# Refining a helical minibinder against a GST N-terminal domain-containing protein

The starting design was a 78-residue minibinder that rested its first and third helices against a GST N-terminal domain-containing protein from the Bacteroidota/Chlorobiota group.

Target sequence, possibly one domain of the protein: MITLYRRPDGEEADEIQAALDEMVVAYETETIEGEAARPDDVPTLPALRDDGDVITGAEALREHLDHLCELMAEWDRFQSDACYVDGEGTVC

Starting binder: SMLMRMMMKMELRMEAEASIKTVERVLRKDGPDPVMESLLSKFKDLVAAIPAAEDVNEAFKNHRSLQYDSWWEIKRNQ

Structure prediction before any mutation:
């Protein structure tokens, strides 16, 4: 599960959200409207939580988005390589 | 349009069925994995829901997220 932690306004958060939308993956958004609402393990905003890992900082966020793109490409290759089609049928 | 939605549903079904076969193959090769078995069930539920889907783009997103979760689980076990 991917969660984007963001403030209500923010160009950086908007750009991250747009990148997630382009990747065609489901994610949740948590809008933080005060310091008290910010989770203790999320030191700055915007941040991504990906299966428990919290990513913050512009460079780390960009690298993580690139990593997600790479993972999806790896799945596509794994599925294609492992599932060779002979004629009309798929034999996996 | 109605025709476009039907074509997208057919494409999604084909892709999701391929994902099901991929996960079934992993389970056959690597043995029981409760997380992977739960993901397989979710793929099958997604396929069953396609005919009645109102938002096909959302269904595509949900399918892609299941693929992401499946790949992450496969890599975690290696």
């Amino acid at each position: 599960m991917i969660t984007l932690y963001r403030r209500p306004d923010g160009e950086e958060a908007d750009e991250i959200q747009a990148a997630l939308d382009e990747m065609v993956v489901a994610y949740e958004t948590e809008t933080i409207e005060g310091e008290a609402a910010r989770p203790d393990d999320v030191p700055t905003l915007p941040a991504l939580r990906d299966d428990g890992d919290v990513i913050t900082g512009a460079e780390a966020l960009r690298e993580h988005l690139d990593h997600l793109c790479e993972l999806m490409a790896e799945w596509d290759r794994f599925q294609s390589d492992a599932c060779y089609v002979d004629g009309e049928g798929t034999v996996c | 349009s109605m025709l476009m939605r039907m074509m997208m549903k057919m494409e999604l079904r084909m892709e999701a069925e391929a994902s099901i076969k991929t996960v079934e193959r992993v389970l056959r090769k690597d043995g029981p994995d409760p997380v992977m078995e739960s993901l397989l069930s979710k793929f099958k539920d997604l396929v069953a829901a396609i005919p009645a889907a109102e938002d096909v783009n959302e269904a595509f997103k949900n399918h892609r997220s299941l693929q992401y979760d499946s790949w992450w689980e496969i890599k975690r076990n290696q």

All structures and binding effects described here were predicted by computation, and none was measured.

Binder helix 1 lay against the target's W75, F78, Q79 and A82. Helix 3 reached from the target's V24–A26 loop across a largely hydrophobic helical surface that included L71, M72, W75 and F78. Along it, binder R64 and K75 formed salt bridges with target D76 and E74, respectively. Each candidate below was built on the running best and compared with it.

## Candidate 1: K21->R/E58->Q/Y68->L

Binder Y68 hydrogen-bonded to target D50 and lay against target L68, L71 and M72. The binder's K21 only grazed target C92, and its E58 had no steady partner.

The candidate was a better predicted binder and became the running best. Leucine kept the contacts with target L71 and M72 but gave up the others. Binder R21 hydrogen-bonded to the backbone of target C92, and binder Q58 brushed target A26. Arginine's reach may have helped, though no mutation was tested alone.

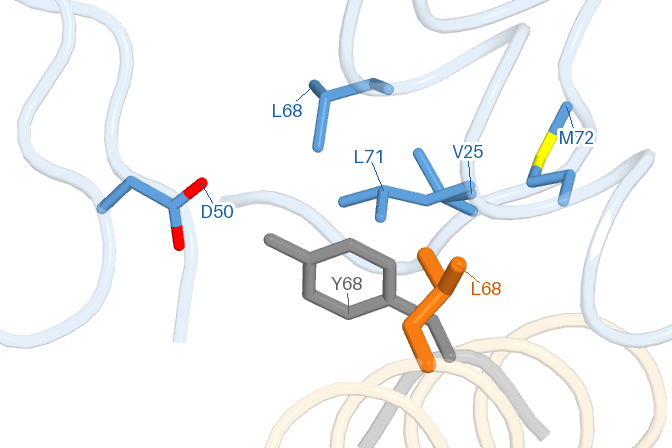
Y68->L, with the old side chain in gray, the new one in orange, and target V25, D50, L68, L71 and M72 in blue. Here and below, any dashes link polar atoms that lie close in one sampled model; some don't hold up in repeat predictions, and the text doesn't count them.

## Candidate 2: T22->N/D45->N/V47->L

In helix 1, T22 sat against target W75 and F78 and hydrogen-bonded to Q79. Binder D45 and V47, in helix 2, made no lasting target contact.

Predicted affinity was lower, and the mutations were dropped. N22 touched the same target residues without the hydrogen bond, while binder A18 and R21 lost their bonds to target Q79 and C92. Looser polar anchoring of helix 1 was a plausible cause.

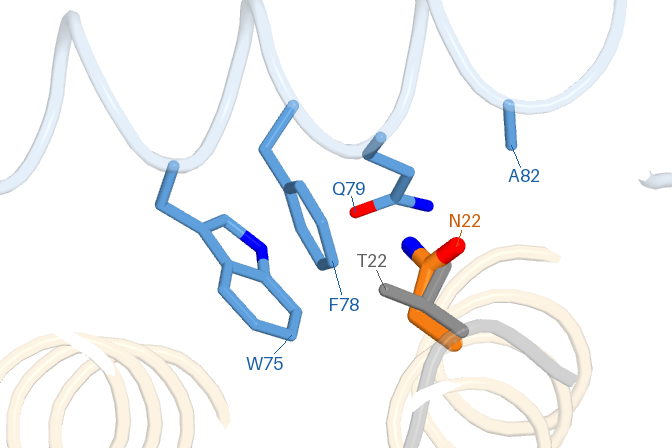
T22->N beside target W75, F78, Q79 and A82.

## Candidate 3: A18->S/R64->V/L68->Y

The backbone of binder A18 hydrogen-bonded to target Q79. In helix 3, R64 paired with target D76 and touched V24 and M72, while binder L68 met target L71 and M72.

This combination was computed to be strongly unfavorable and was discarded. The binder could not be placed reliably on the target. Since tyrosine had been accommodated at position 68 in the starting design, suspicion fell more on valine, which lacks arginine's length and charge.

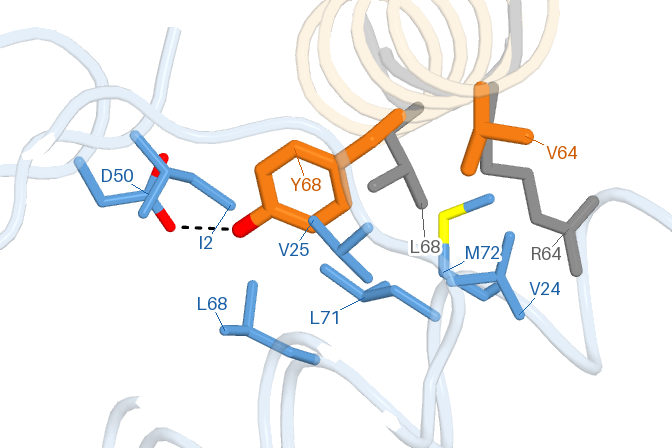
L68->Y and R64->V among target residues including V24, D50, L71 and M72.

## Candidate 4: R25->N/W72->M

R25, in binder helix 1, leaned on target A82, and W72, in helix 3, on target L71.

Predicted affinity was much higher, making this the running best. N25 had no steady target contact, methionine kept the contact with target L71, and binder R21 settled against target C92. These modest changes did not readily explain so large a gain, although shedding bulky side chains may have eased the fit.

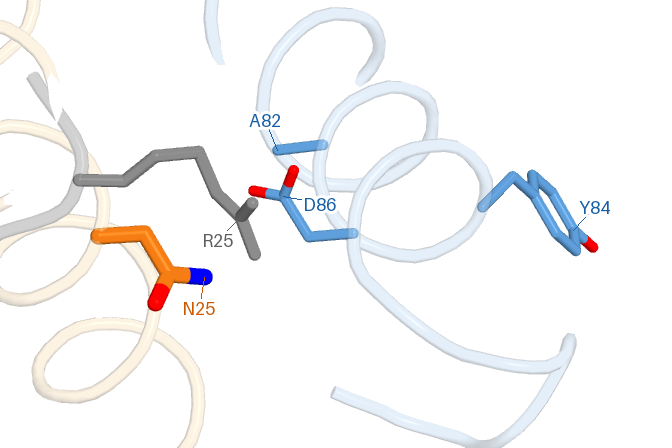
R25->N near target A82, Y84 and D86.

## Candidate 5: S19->T/K61->W/S65->I

In the running best, binder K61 formed a salt bridge with target D21 and lay along V24, V25 and A26. Binder S65 hydrogen-bonded to the backbone of target A26, and binder S19 skimmed target W75 and Q79.

The result was a far poorer predicted binder, with no dependable binding geometry, and it was set aside. Tryptophan cannot form lysine's salt bridge, and isoleucine lacks serine's hydroxyl, so the hold on the target loop probably suffered.

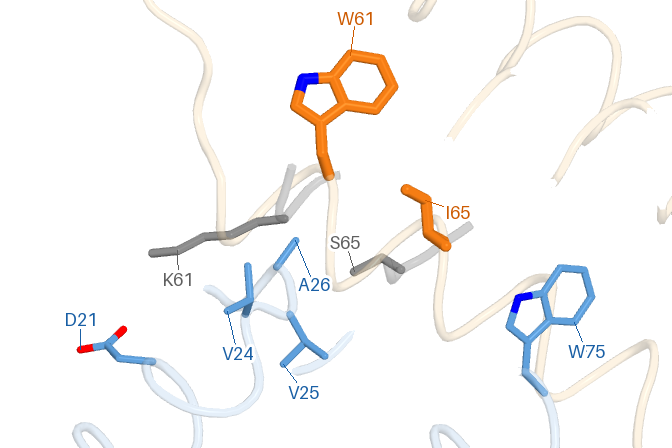
K61->W and S65->I, laid onto the earlier design's pose, with target D21, V24, V25, A26 and W75.

## Candidate 6: K61->W/S65->M/Q67->M

Binder K61 and S65, which held target D21 and the V24–A26 loop, were mutated along with binder Q67, a neighbor of target W75.

These mutations were expected to reduce affinity sharply and were not kept. W61 spread over the target loop, making a backbone hydrogen bond with A26. M65 reached target I2, and M67 met target M72 and W75. However, the serine hydrogen bond and the salt bridges to target D21 and D76 were gone, suggesting that added hydrophobic contact could not replace them.

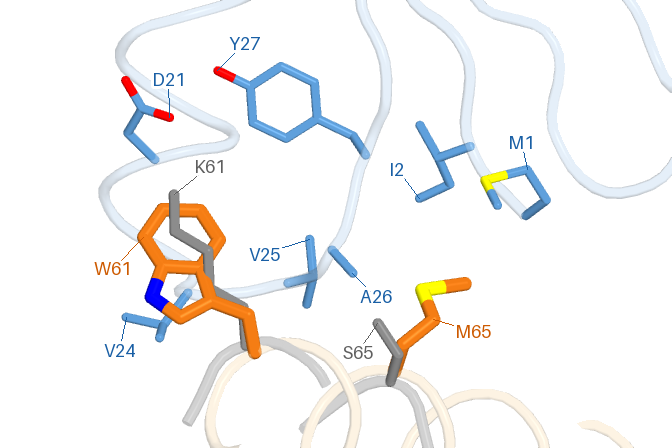
K61->W and S65->M with target M1, I2, D21 and V24–Y27.

## Candidate 7: A18->R/M72->K/I74->R

Binder A18 engaged target Q79 through its own backbone. In helix 3, M72 rested on target L71, and I74 on target F78.

The set was computed to be favorable and became the running best. R18 hydrogen-bonded to the backbone of target Q79 and lay against Q79 and C92. K72 formed salt bridges with target D50 and D51 while still touching L71, and R74 stayed on target F78. Long basic side chains offer both a nonpolar stalk and a charged tip, which likely suited a site where an acidic loop bordered a hydrophobic helix.

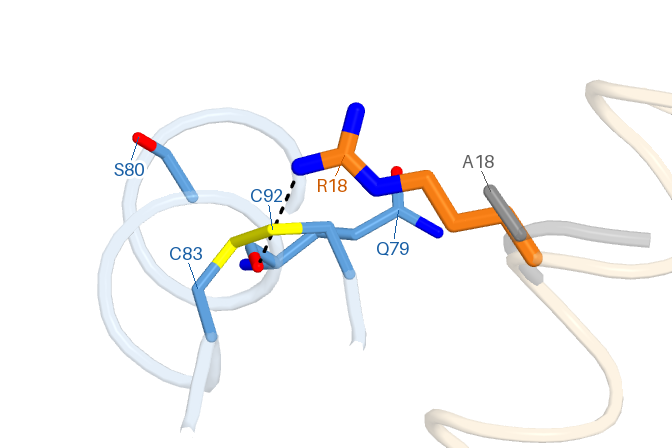
A18->R alongside target Q79, S80, C83 and C92.

## Candidate 8: S19->Y/Q67->V/W71->N

Binder W71 contacted target L71, E74, W75 and F78, and also hydrogen-bonded to E74. The binder's Q67 touched target W75, and its S19 only brushed target W75 and Q79.

Predicted affinity fell steeply, so the running best stood. No trustworthy arrangement of the complex emerged. Asparagine was probably too small and polar to cover the surface beneath the tryptophan, though the other mutations may have contributed.

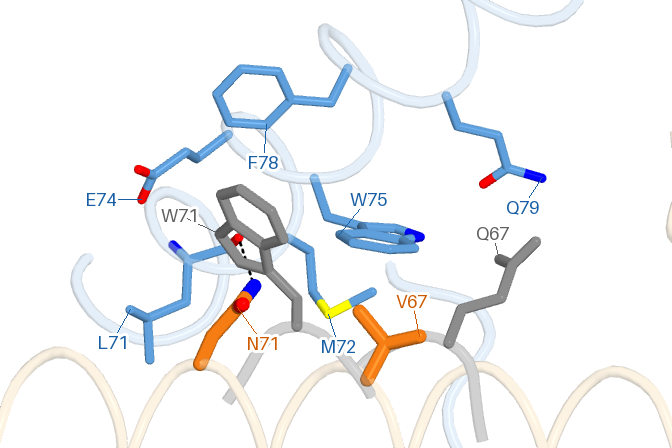
W71->N and Q67->V facing target L71, M72, E74, W75, F78 and Q79.

## Candidate 9: M8->Q/K72->R

Binder K72 bridged to target D50 and D51 and touched L71, whereas M8, in helix 1, had no stable target contact.

Predicted affinity was essentially unchanged, and neither mutation was retained. R72 kept the contact with target L71 and the salt bridge to D50, but not that to D51. Either basic residue seemed able to serve here.

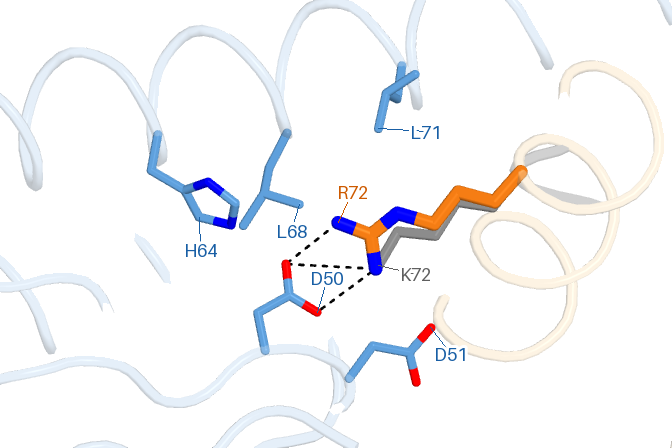
K72->R near target D50, D51, H64, L68 and L71.

## Candidate 10: T22->Q/F60->I/R64->S

Binder T22 met target W75 and F78 and hydrogen-bonded to Q79. Binder F60 lightly touched target V24, while binder R64 contacted target V24 and M72 and paired with D76.

A much poorer predicted binder resulted and was rejected. Its position on the target was uncertain. Serine could not supply the salt bridge to D76, and glutamine may also have disturbed the seating of helix 1.

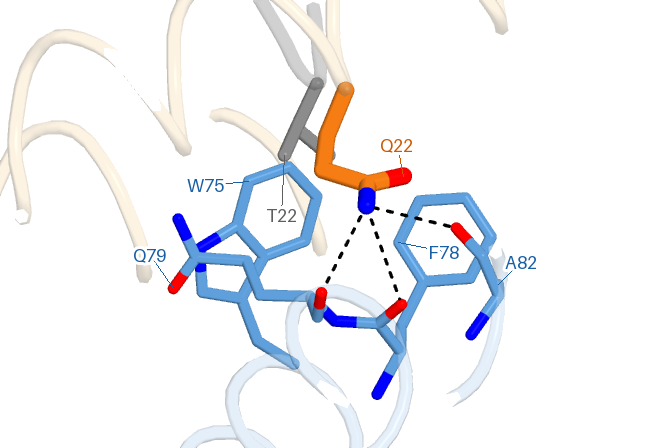
T22->Q with target W75, F78, Q79 and A82.

## Candidate 11: T22->K/W71->M

Binder T22 and W71 both lay against target W75 and F78, and they hydrogen-bonded to target Q79 and E74, respectively.

The pair was computed to be about neutral and was not adopted. K22 bonded to the backbone of target W75 and ran along W75, F78, Q79 and S80. M71 still covered target L71, E74 and W75, but lost F78 and the hydrogen bond. Methionine may have preserved enough nonpolar contact, or lysine's gains may have offset a loss.

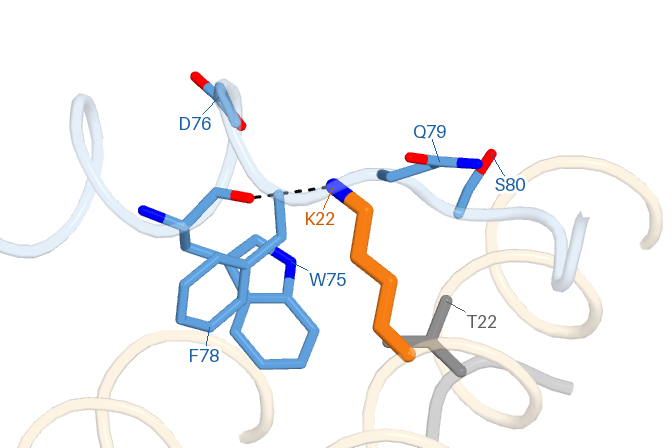
T22->K among target W75, D76, F78, Q79 and S80.

## Candidate 12: N25->W/K61->Y

Binder N25 made only glancing contact with target A82. Binder K61 paired with target D21, followed the V24–A26 loop and shared a backbone hydrogen bond with A26.

Little change in affinity was expected, and the running best remained. W25 reached target F78. Y61 lost the backbone bond but stayed along the loop and hydrogen-bonded to target D21. Its hydroxyl may thus have stood in for lysine's charge, which the tryptophan in candidate 6 had not done.

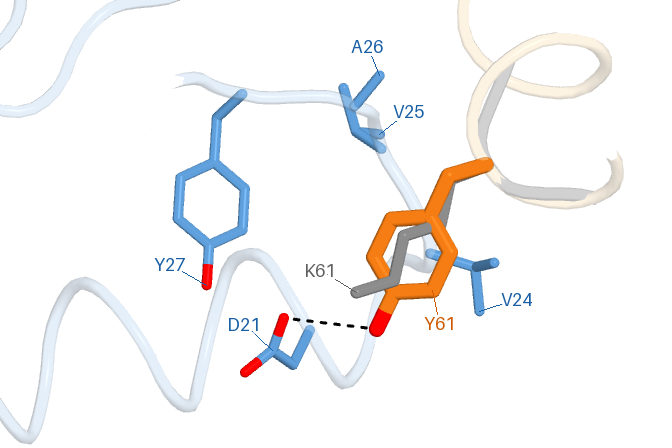
K61->Y beside target D21 and V24–Y27.

## Candidate 13: V26->M/K75->T

Binder V26 touched target F78, while binder K75 lay against target L71 and formed a salt bridge with E74.

This was a comparable predicted binder and was not carried forward. M26 contacted target W75 as well as F78, and T75 had no persistent partner. The salt bridge appeared dispensable, perhaps because exposed charge pairs compete with water, although methionine could have compensated.

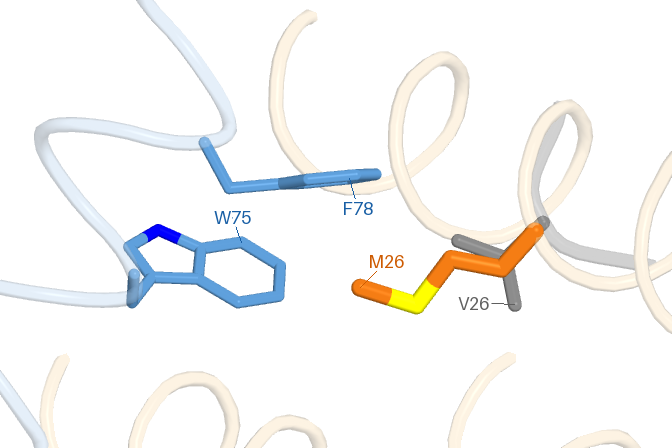
V26->M next to target W75 and F78.

## Candidate 14: N25->S/R64->M/K75->R

Binder R64 and K75 supplied the salt bridges to target D76 and E74, and binder N25 grazed target A82.

The mutations were computed to be highly unfavorable and were discarded. No binding mode could be assigned with confidence. Binder positions 25 and 75 had tolerated other changes, which pointed to R64: methionine offers a long nonpolar chain but no charge to pair with target D76.

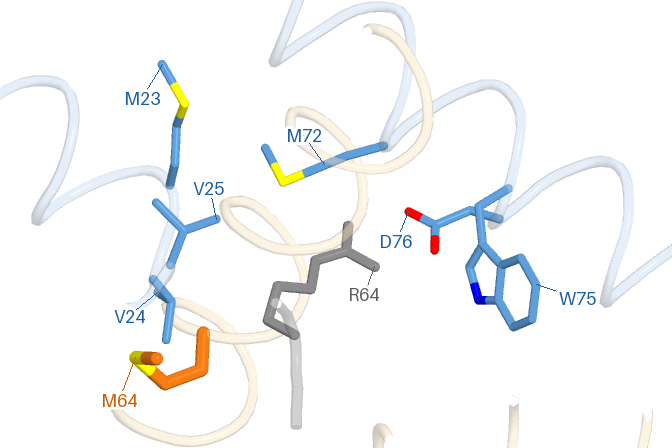
R64->M, laid onto the earlier design's pose, with target M23–V25, M72, W75 and D76.

## Candidate 15: Q67->E/K75->T

Binder Q67 rested against target W75, and binder K75 engaged target L71 and E74.

Predicted affinity held roughly level, leaving the running best in place. E67 added a hydrogen bond to its contact with target W75, but brought a negative charge near target D76, and these effects may have canceled. T75 again made no steady contact, further suggesting that the lysine mattered little.

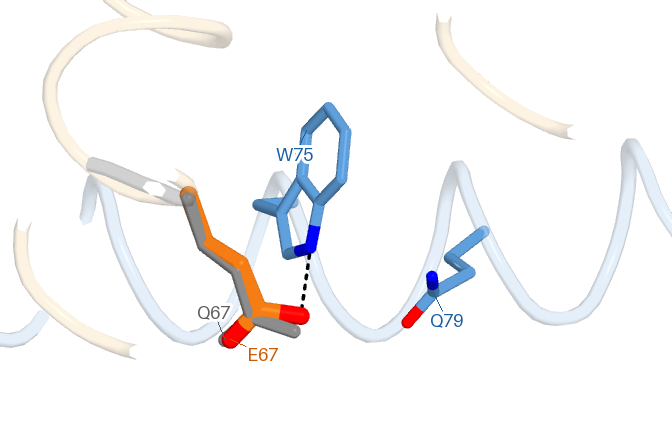
Q67->E with target W75 and Q79.

## Candidate 16: Q67->F/W71->R/R74->W

In binder helix 3, Q67 touched target W75 and R74 touched target F78. Between them, binder W71 spanned target L71, E74, W75 and F78.

Predicted affinity was far lower, and the set was dropped. F67 stayed on target W75, R71 made only a salt bridge with target E74, and W74 found no stable partner. Binder T22 also lost its hold on target W75 and Q79. A charge pair was probably a poor exchange for broad contact with the hydrophobic patch.

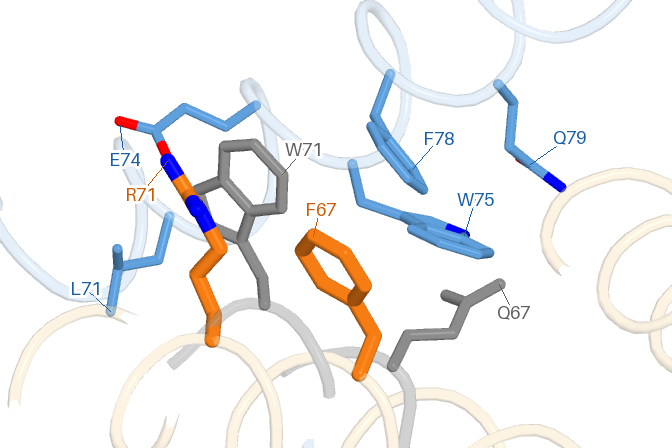
W71->R and Q67->F opposite target L71, E74, W75, F78 and Q79.

## Candidate 17: Q67->W/D69->Y

Binder Q67 contacted target W75, and binder D69 sat near the similarly charged target D51.

The pair was expected to reduce affinity greatly and was not kept. W67 remained against target W75, while Y69 touched target M1, I2, D50 and D51 and hydrogen-bonded to D50. Elsewhere, binder T22 and K61 lost hydrogen bonds to target Q79 and A26, and binder S70 left target W75. The larger rings may have shifted the binder, outweighing any relief of charge repulsion.

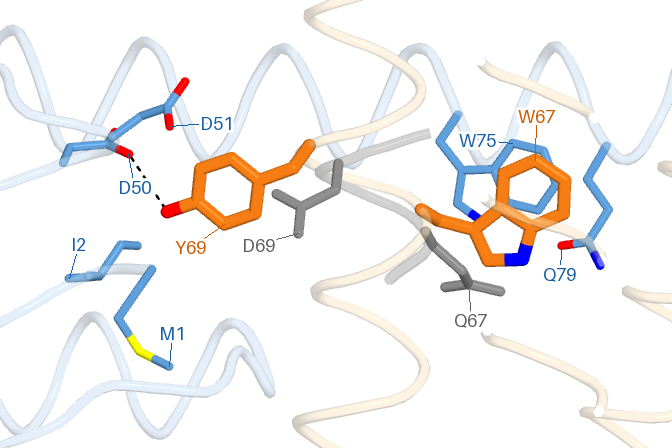
D69->Y and Q67->W with target M1, I2, D50, D51, W75 and Q79.

## Candidate 18: R18->Y/R21->M/R64->V

Binder R18 bonded to the backbone of target Q79 and lay against C92, which binder R21 only skimmed. Binder R64 held target V24, M72 and D76.

The candidate was a far poorer predicted binder, lacked a reliable placement and was rejected. Removing arginines from both contacting helices probably cost the polar links to target Q79 and D76, though their shares could not be separated.

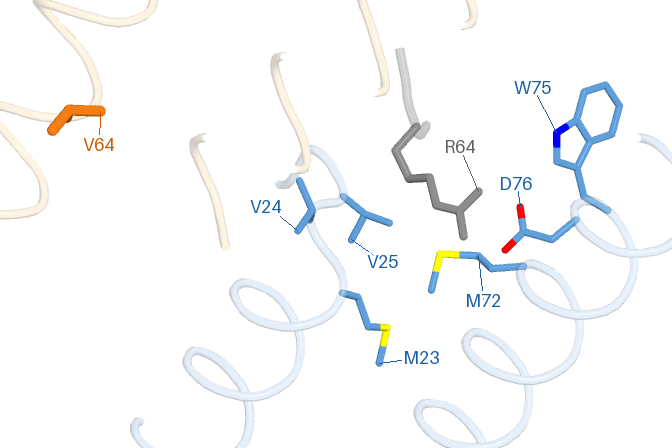
R64->V, laid onto the earlier design's pose, near target M23–V25, M72, W75 and D76.

## The final design

Candidate 7 was the best overall, with much higher predicted affinity than the start. Its accumulated mutations were A18->R/K21->R/R25->N/E58->Q/Y68->L/W72->K/I74->R, and its interface was modelled with confidence.

Final binder: SMLMRMMMKMELRMEAERSIRTVENVLRKDGPDPVMESLLSKFKDLVAAIPAAEDVNQAFKNHRSLQLDSWKERKRNQ

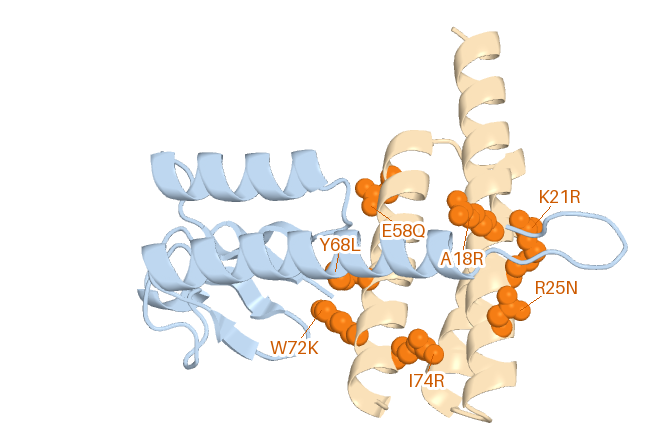
The whole final complex, with the target in pale blue, the binder in pale orange and side chains that differ from the start as orange spheres.

## What this target wants from a binder

The predictions favored nonpolar coverage of target L71, W75 and F78, centered on binder W71 and supported by T22, V26, Q67, L68, S70 and R74. At binder position 71, methionine was tolerated alongside T22->K, whereas asparagine and arginine appeared only in much poorer predicted binders.

Around that patch, the predictions favored polar anchors: binder R64 for target D76, lysine or arginine at 72 for the target's D50/D51 loop, and R18 for the backbone of target Q79. At the other loop, they favored lysine or tyrosine at binder position 61 for target D21, and serine at 65 for the backbone of target A26. Binder K75 appeared replaceable.

The clearest change to avoid was replacing binder R64, since every candidate without it had far lower predicted affinity. The predictions also disfavored tryptophan at 61 combined with a hydrophobic residue at 65, and every combination with a hydrophobic residue at 67. Because mutations always came in groups, these preferences remained inferences, but they suggested that extra bulk was seldom worth the loss of well-placed polar contacts.